# Substitutions in a minibinder designed against HPr

The target was the phosphocarrier protein HPr of Enterococcus faecalis.

Target sequence: MEKKEFHIVAETGIHARPATLLVQTASKFNSDINLEYKGKSVNLKSIMGVMSLGVGQGSDVTITVDGADEAEGMAAIVETLQKEGLAE

Starting binder sequence: SSVKEILKLAKKIAKYPDEEIEKAKKKYVEKSEDPEKILSKFQIIEALGYMIEEGMKFSEEDEKLLEGNEDAFMRAGKPGEKFIEKYYKEKNQ

A model of the two together, with the target as the first chain:
Amino acid sequence: MEKKEFHIVAETGIHARPATLLVQTASKFNSDINLEYKGKSVNLKSIMGVMSLGVGQGSDVTITVDGADEAEGMAAIVETLQKEGLAE
Amino acid sequence: SSVKEILKLAKKIAKYPDEEIEKAKKKYVEKSEDPEKILSKFQIIEALGYMIEEGMKFSEEDEKLLEGNEDAFMRAGKPGEKFIEKYYKEKNQ
């Protein structure tokens, strides 16, 4: 299991367009991928799950990737967060 | 009710430039009695539209959640789409 914390810096947080990009990235991998915020955990492959968390600017979130491709999955998620300016 | 109707709204909304959607959304929610509730569901519909543009498959979890909440999504999405359409036409005339 890969587990990392991220600080969200995007002005609009994880809103519709960034959320779609994260879901697209996560969906490429077979691992179980979860996004946790304020004690709630959702499937990062579910757009409705991701949007339901209401992650805003300045939020701290935790992502877990658990499966055979967990290393590749986490690396791809980190890359997406950084390229899109979502997290540091 | 139909998930297909929600997806049709999502497709319509995704055709507008992102900047115009954000501006119209701000004005639309200002008129609502419960702006956070309306905005949260409307933003999900926006994201569904982007997923369709990218050729993405919806998760089984998302399909079930849409089917369980069709009326709420239509109540948020249908007026919102009409408001964006009106706002966009007025700005571009």

All complexes were modelled, and the binding outcomes drawn from them were predictions rather than measurements.

1. The first design combined Ile44Lys, Gly49Val and Glu54Asn in binder helix 3 and was a far poorer predicted binder than the starting sequence. Ile44 had rested against target Met51, whereas the variant could not be placed reliably on HPr. A charge at this nonpolar contact was a plausible cause, although the other substitutions may have contributed. The starting binder remained the parent sequence.

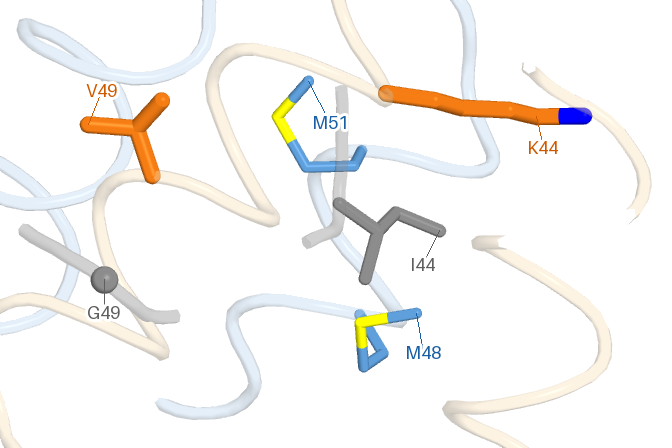
Ile44Lys and Gly49Val near target Met48 and Met51, with old side chains gray, new ones orange and target residues blue. Throughout, dashed lines are the polar contacts of just the one model drawn; the discussion ignores those that don't recur across predictions.

2. With Gln43Phe, Ile44Tyr and Asp62Leu, the design scored far below the parent sequence and had no dependable binding geometry. Asp62, in helix 4, had hydrogen-bonded to target Ser46 and the backbone of target Ile47 and Met48. A leucine side chain cannot form these bonds, and the new aromatic rings may also have crowded the surface around target Met51.

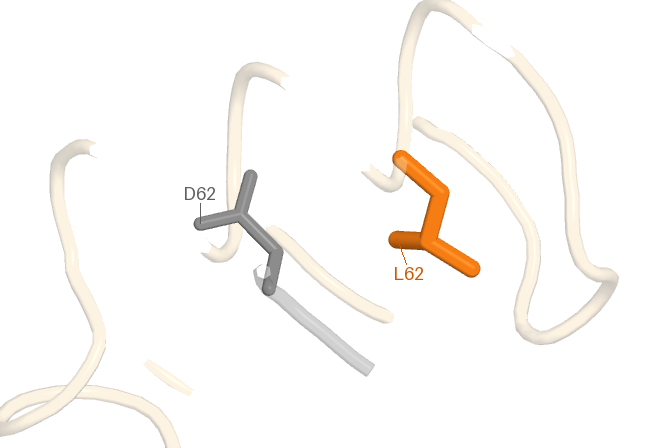
Asp62Leu, with the old binder superimposed on the new pose.

3. Asp18Arg, Glu46Trp and Glu61Ser were together predicted to be deleterious. Binder position 18, in helix 2, lost its salt bridge to target Arg17, and position 61 lost its hydrogen bond to target Asn43. Added packing, including that of Trp46 against target Ala16, apparently could not repay these polar losses.

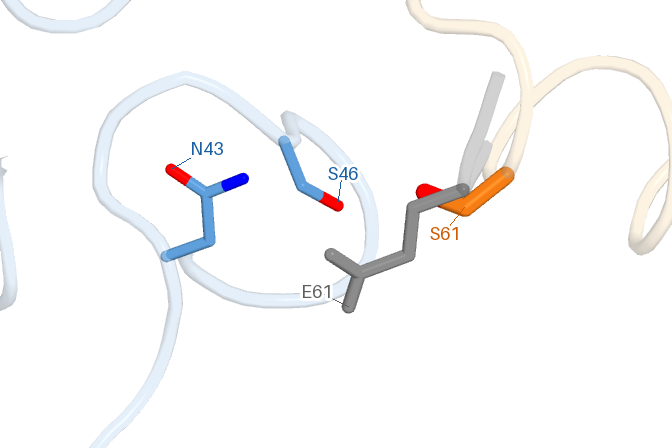
Glu61Ser with target Asn43 and Ser46.

4. Asp18Glu, Glu20Asp and Lys41Leu gave a better predicted binder, which became the parent sequence. Glu18 kept the salt bridge to target Arg17 and also packed against that residue, while binder Gln43 settled against target Met51. Positions 20 and 41 had no consistent contact with HPr, so the longer reach of glutamate was the likeliest explanation, though it was not tested alone.

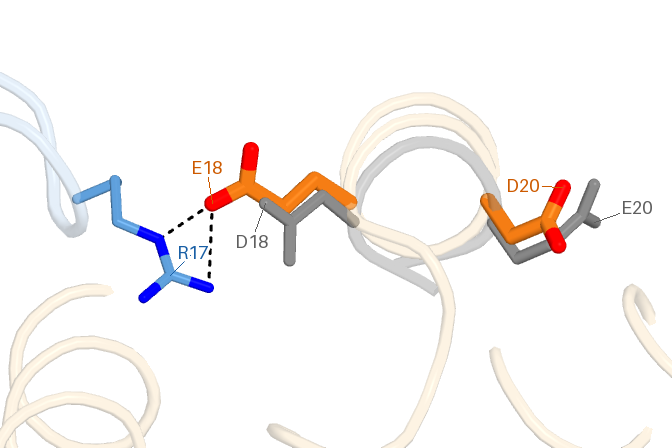
Asp18Glu and Glu20Asp with target Arg17.

5. The helix 4 substitutions Glu63Leu, Phe73Leu and Gly80His were predicted to be neutral as a group and were not retained. Phe73 had packed against target Met48, which the smaller leucine only grazed, and the other two positions made no lasting contact. New packing between binder Ile44 and target Met48 may have compensated.

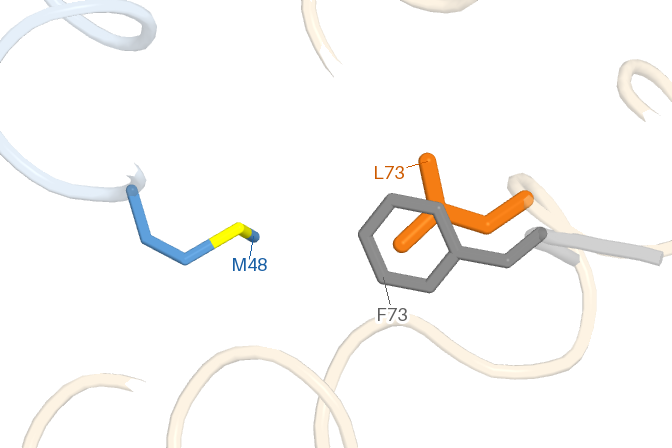
Phe73Leu with target Met48.

6. A design carrying Glu54Asn, Met56Asp and Leu65Met scored about level with the parent sequence, which was kept. Met56, in a binder loop, had covered target Thr20, Val23 and Gln24; aspartate reached only Gln24 but hydrogen-bonded to it. Met65 preserved the nonpolar contact with target Met48, and Asn54 stayed peripheral. The new polar bond may have offset the lost packing.

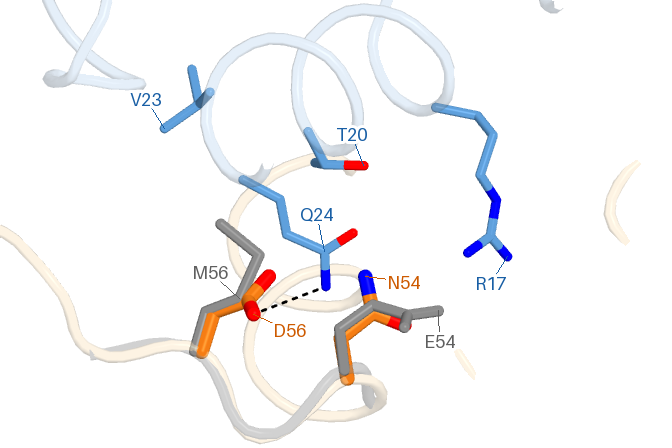
Met56Asp and Glu54Asn with target Arg17, Thr20, Val23 and Gln24.

7. The modelled interaction got stronger with Glu54Leu alone, and the substitution was carried forward. Glutamate had skimmed target Arg17 and Gln24, and leucine made similarly light contact with target Thr20, Leu21 and Gln24. A nonpolar side chain perhaps suited the neighbourhood of Leu21, but the contacts did not clearly explain the gain, particularly as binder Glu53 lost a salt bridge to target Arg17.

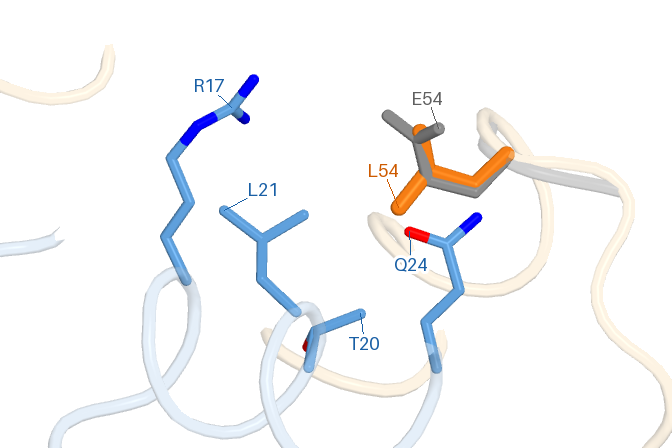
Glu54Leu with target Arg17, Thr20, Leu21 and Gln24.

8. The combination of Glu22Met, Lys27Arg and Ser40Ile scored above the parent sequence and replaced it. In helix 2, Glu22 had only brushed target His15, whereas methionine lay against both Thr12 and His15. In helix 3, Ile40 just reached target Met51 and Ser52, which serine had not, while Arg27 stayed out of contact. Extra nonpolar surface at the interface margins probably helped.

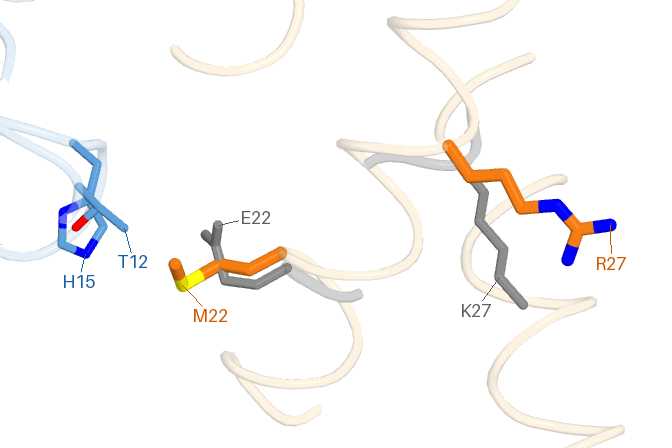
Glu22Met and Lys27Arg with target Thr12 and His15.

9. Tested by itself, Phe73Leu left the modelled interaction essentially unchanged and was not adopted. Leucine again made only marginal contact with target Met48. The aromatic ring seemed dispensable, possibly because binder Leu65 and Leu66 also covered that methionine.

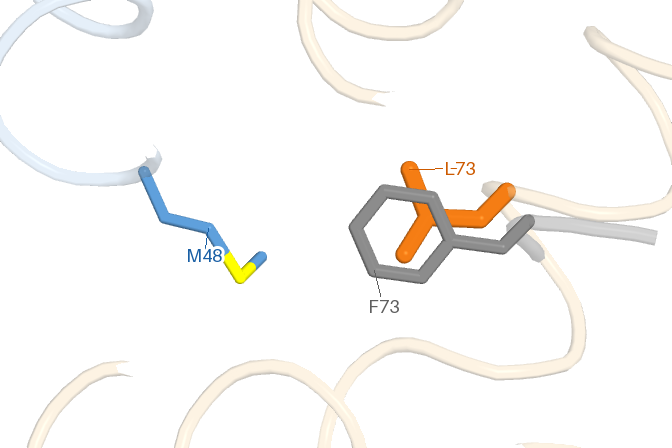
Phe73Leu beside target Met48.

10. Lys25Arg was predicted to be neutral, and the parent sequence stood. Neither side chain at this helix 2 position engaged HPr consistently, and the positive charge was conserved. Contacts shifted elsewhere, including a new hydrogen bond from binder Gln43 to the backbone of target Ala16, without net benefit.

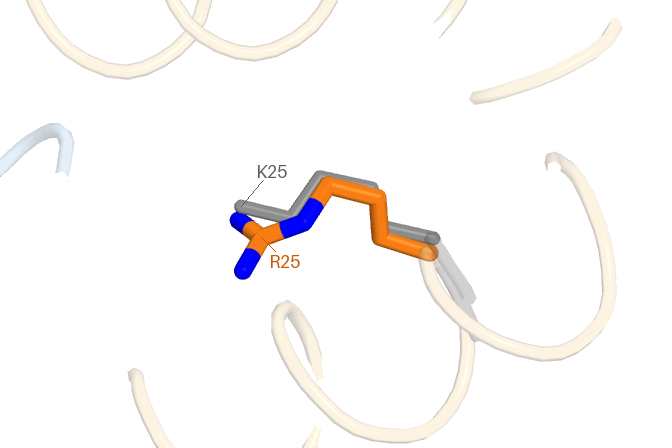
Lys25Arg in the binder.

11. Gly77Ala, in helix 4, gave neither a better nor a poorer predicted binder and was set aside. Like glycine, alanine found no stable partner on the target. Binder Met22 and Glu61 lost contacts in this model, which suggested that such distant changes need not alter the outcome.

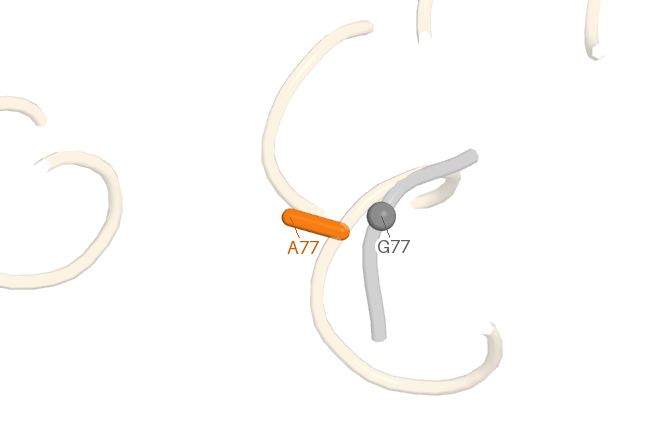
Gly77Ala in the binder.

12. The single substitution Glu18Gln weakened the modelled interaction. In the parent sequence, Glu18 hydrogen-bonded to target His15 and lay against target Arg17, but glutamine scarcely reached either. Because the two side chains are nearly the same size, the result pointed to the value of a negative charge beside Arg17.

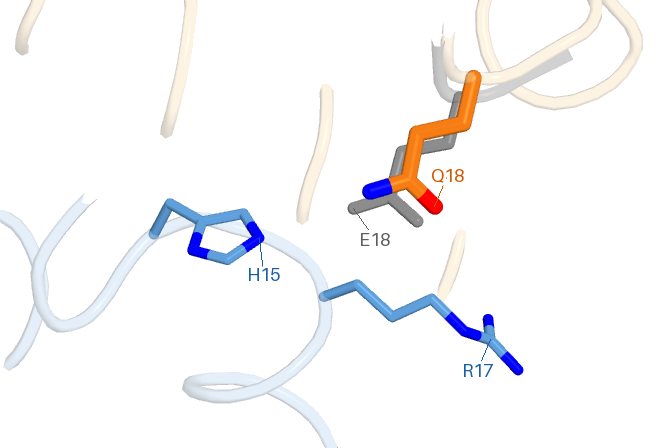
Glu18Gln with target His15 and Arg17.

13. The reversion Ile40Ser produced a poorer predicted binder. The light contacts with target Met51 and Ser52 disappeared, as did packing by binder Glu18 and Met22. Isoleucine thus appeared to matter more than its slight contact implied, and it probably supplied part of the gain in design 8.

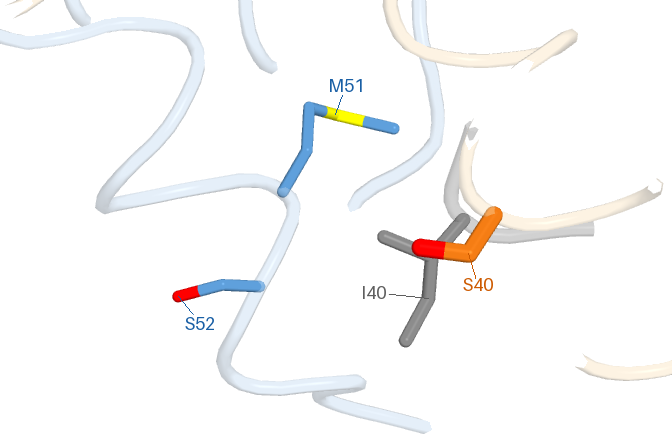
Ile40Ser with target Met51 and Ser52.

14. Leu48Ile, Met51His and Leu66Ile were jointly predicted to be strongly deleterious. Binder His51 kept the contact with target Ile47 and added target Val23, Ile66 still met target Met48, and Ile48 remained marginal. These contacts did not account for so large a loss. A polar ring among nonpolar residues, or β-branched side chains within the helices, may have fitted badly.

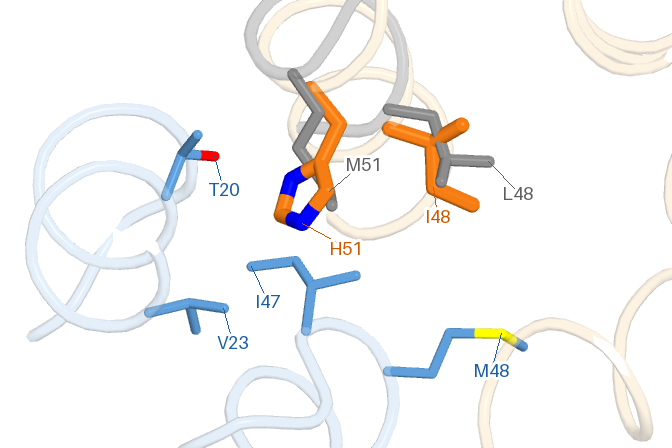
Binder Met51His and Leu48Ile with target Thr20, Val23, Ile47 and Met48.

15. With Ile84Val, the design scored about the same as the parent sequence and was not taken further. This helix 4 position made no persistent contact with HPr before or after, so removing one carbon presumably mattered little.

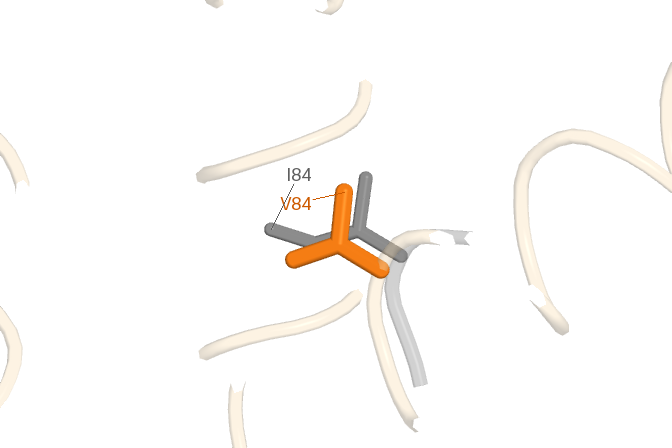
Ile84Val in the binder.

16. After Ile44Ser, Met51Lys and Met56Thr, the modelled interaction got much weaker. Ser44 still met target Met48 but no longer packed against target Met51. Lys51 only grazed target Thr20 and Ile47, and Thr56 kept just a trace of contact with target Gln24. Replacing three hydrophobic side chains with polar ones probably stripped away too much nonpolar packing, though their shares could not be separated.

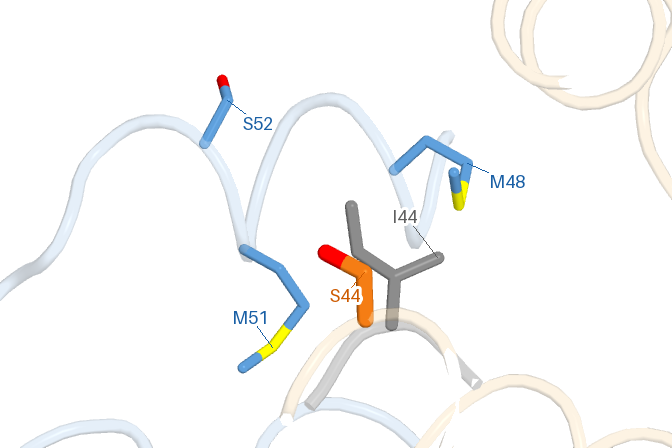
Ile44Ser with target Met48, Met51 and Ser52.

17. Glu18Asn, Ala47Phe and Tyr50Glu made a much poorer predicted binder, for which no reliable complex emerged. Ala47 had fitted against target Ala16 and Ile47, where phenylalanine may have lacked room. The design also gave up the charge at position 18 and the tyrosine ring that had spanned target Ala16, Arg17 and Thr20.

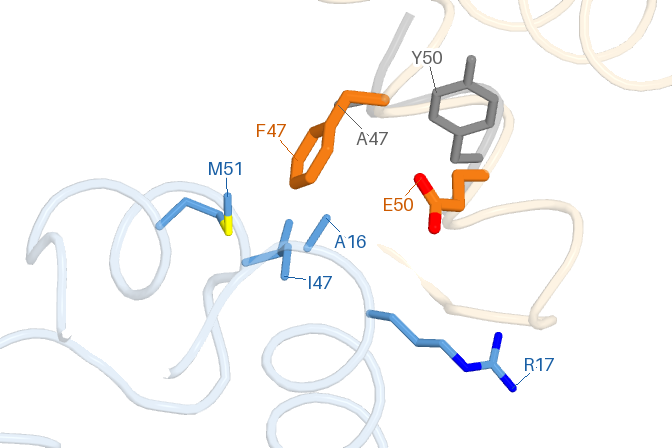
Ala47Phe and Tyr50Glu with target Ala16, Arg17, Ile47 and Met51, the old binder being superimposed on the new pose.

18. A design with Met22Arg, Ile40Ala and Leu54Asn scored far below the parent sequence. Arg22 lost contact with target Thr12 and His15, Ala40 fell short of target Met51 and Ser52, and Asn54 no longer approached target Leu21. The result was consistent with a collective contribution from nonpolar side chains around the rim.

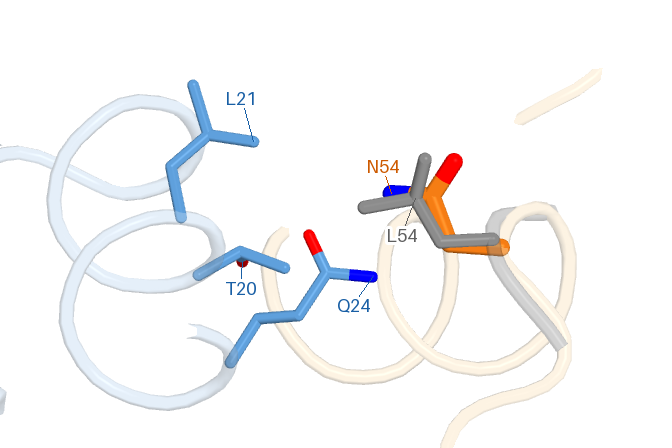
Leu54Asn with target Thr20, Leu21 and Gln24.

Design 8 was the best overall and a far better predicted binder than the starting sequence. It carried Asp18Glu, Glu20Asp, Glu22Met, Lys27Arg, Ser40Ile, Lys41Leu and Glu54Leu.

Final binder sequence: SSVKEILKLAKKIAKYPEEDIMKAKKRYVEKSEDPEKILILFQIIEALGYMIELGMKFSEEDEKLLEGNEDAFMRAGKPGEKFIEKYYKEKNQ

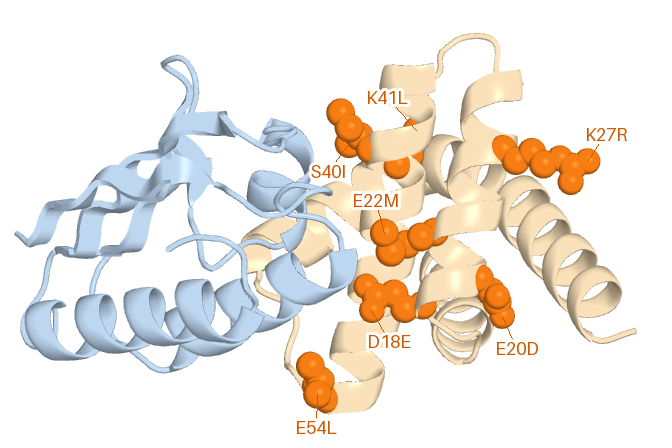
The final complex, with HPr pale blue, the binder pale orange and side chains that differ from the start as orange spheres.

The predictions favored a binder that covered target Ile47, Met48 and Met51 with hydrophobic side chains, here binder Ile44, Met51, Leu65 and Leu66. Beside this core, the small Ala47 and aromatic Tyr50 fitted against target Ala16, and Asp62 hydrogen-bonded to target Ser46 and the adjoining backbone. These roles were inferred from contacts and combined substitutions. Single substitutions gave firmer support for an acidic residue at binder position 18, facing target His15 and Arg17, and for sizeable nonpolar residues at 40 and 54. Methionine at 22 may also have helped.

Binder positions 25, 73, 77 and 84 tolerated modest changes. The predictions disfavored removing the charge at 18 or shrinking residue 40, as well as combinations that put polar residues at 44 or 51, a bulky ring at 47 or a nonpolar residue at 62.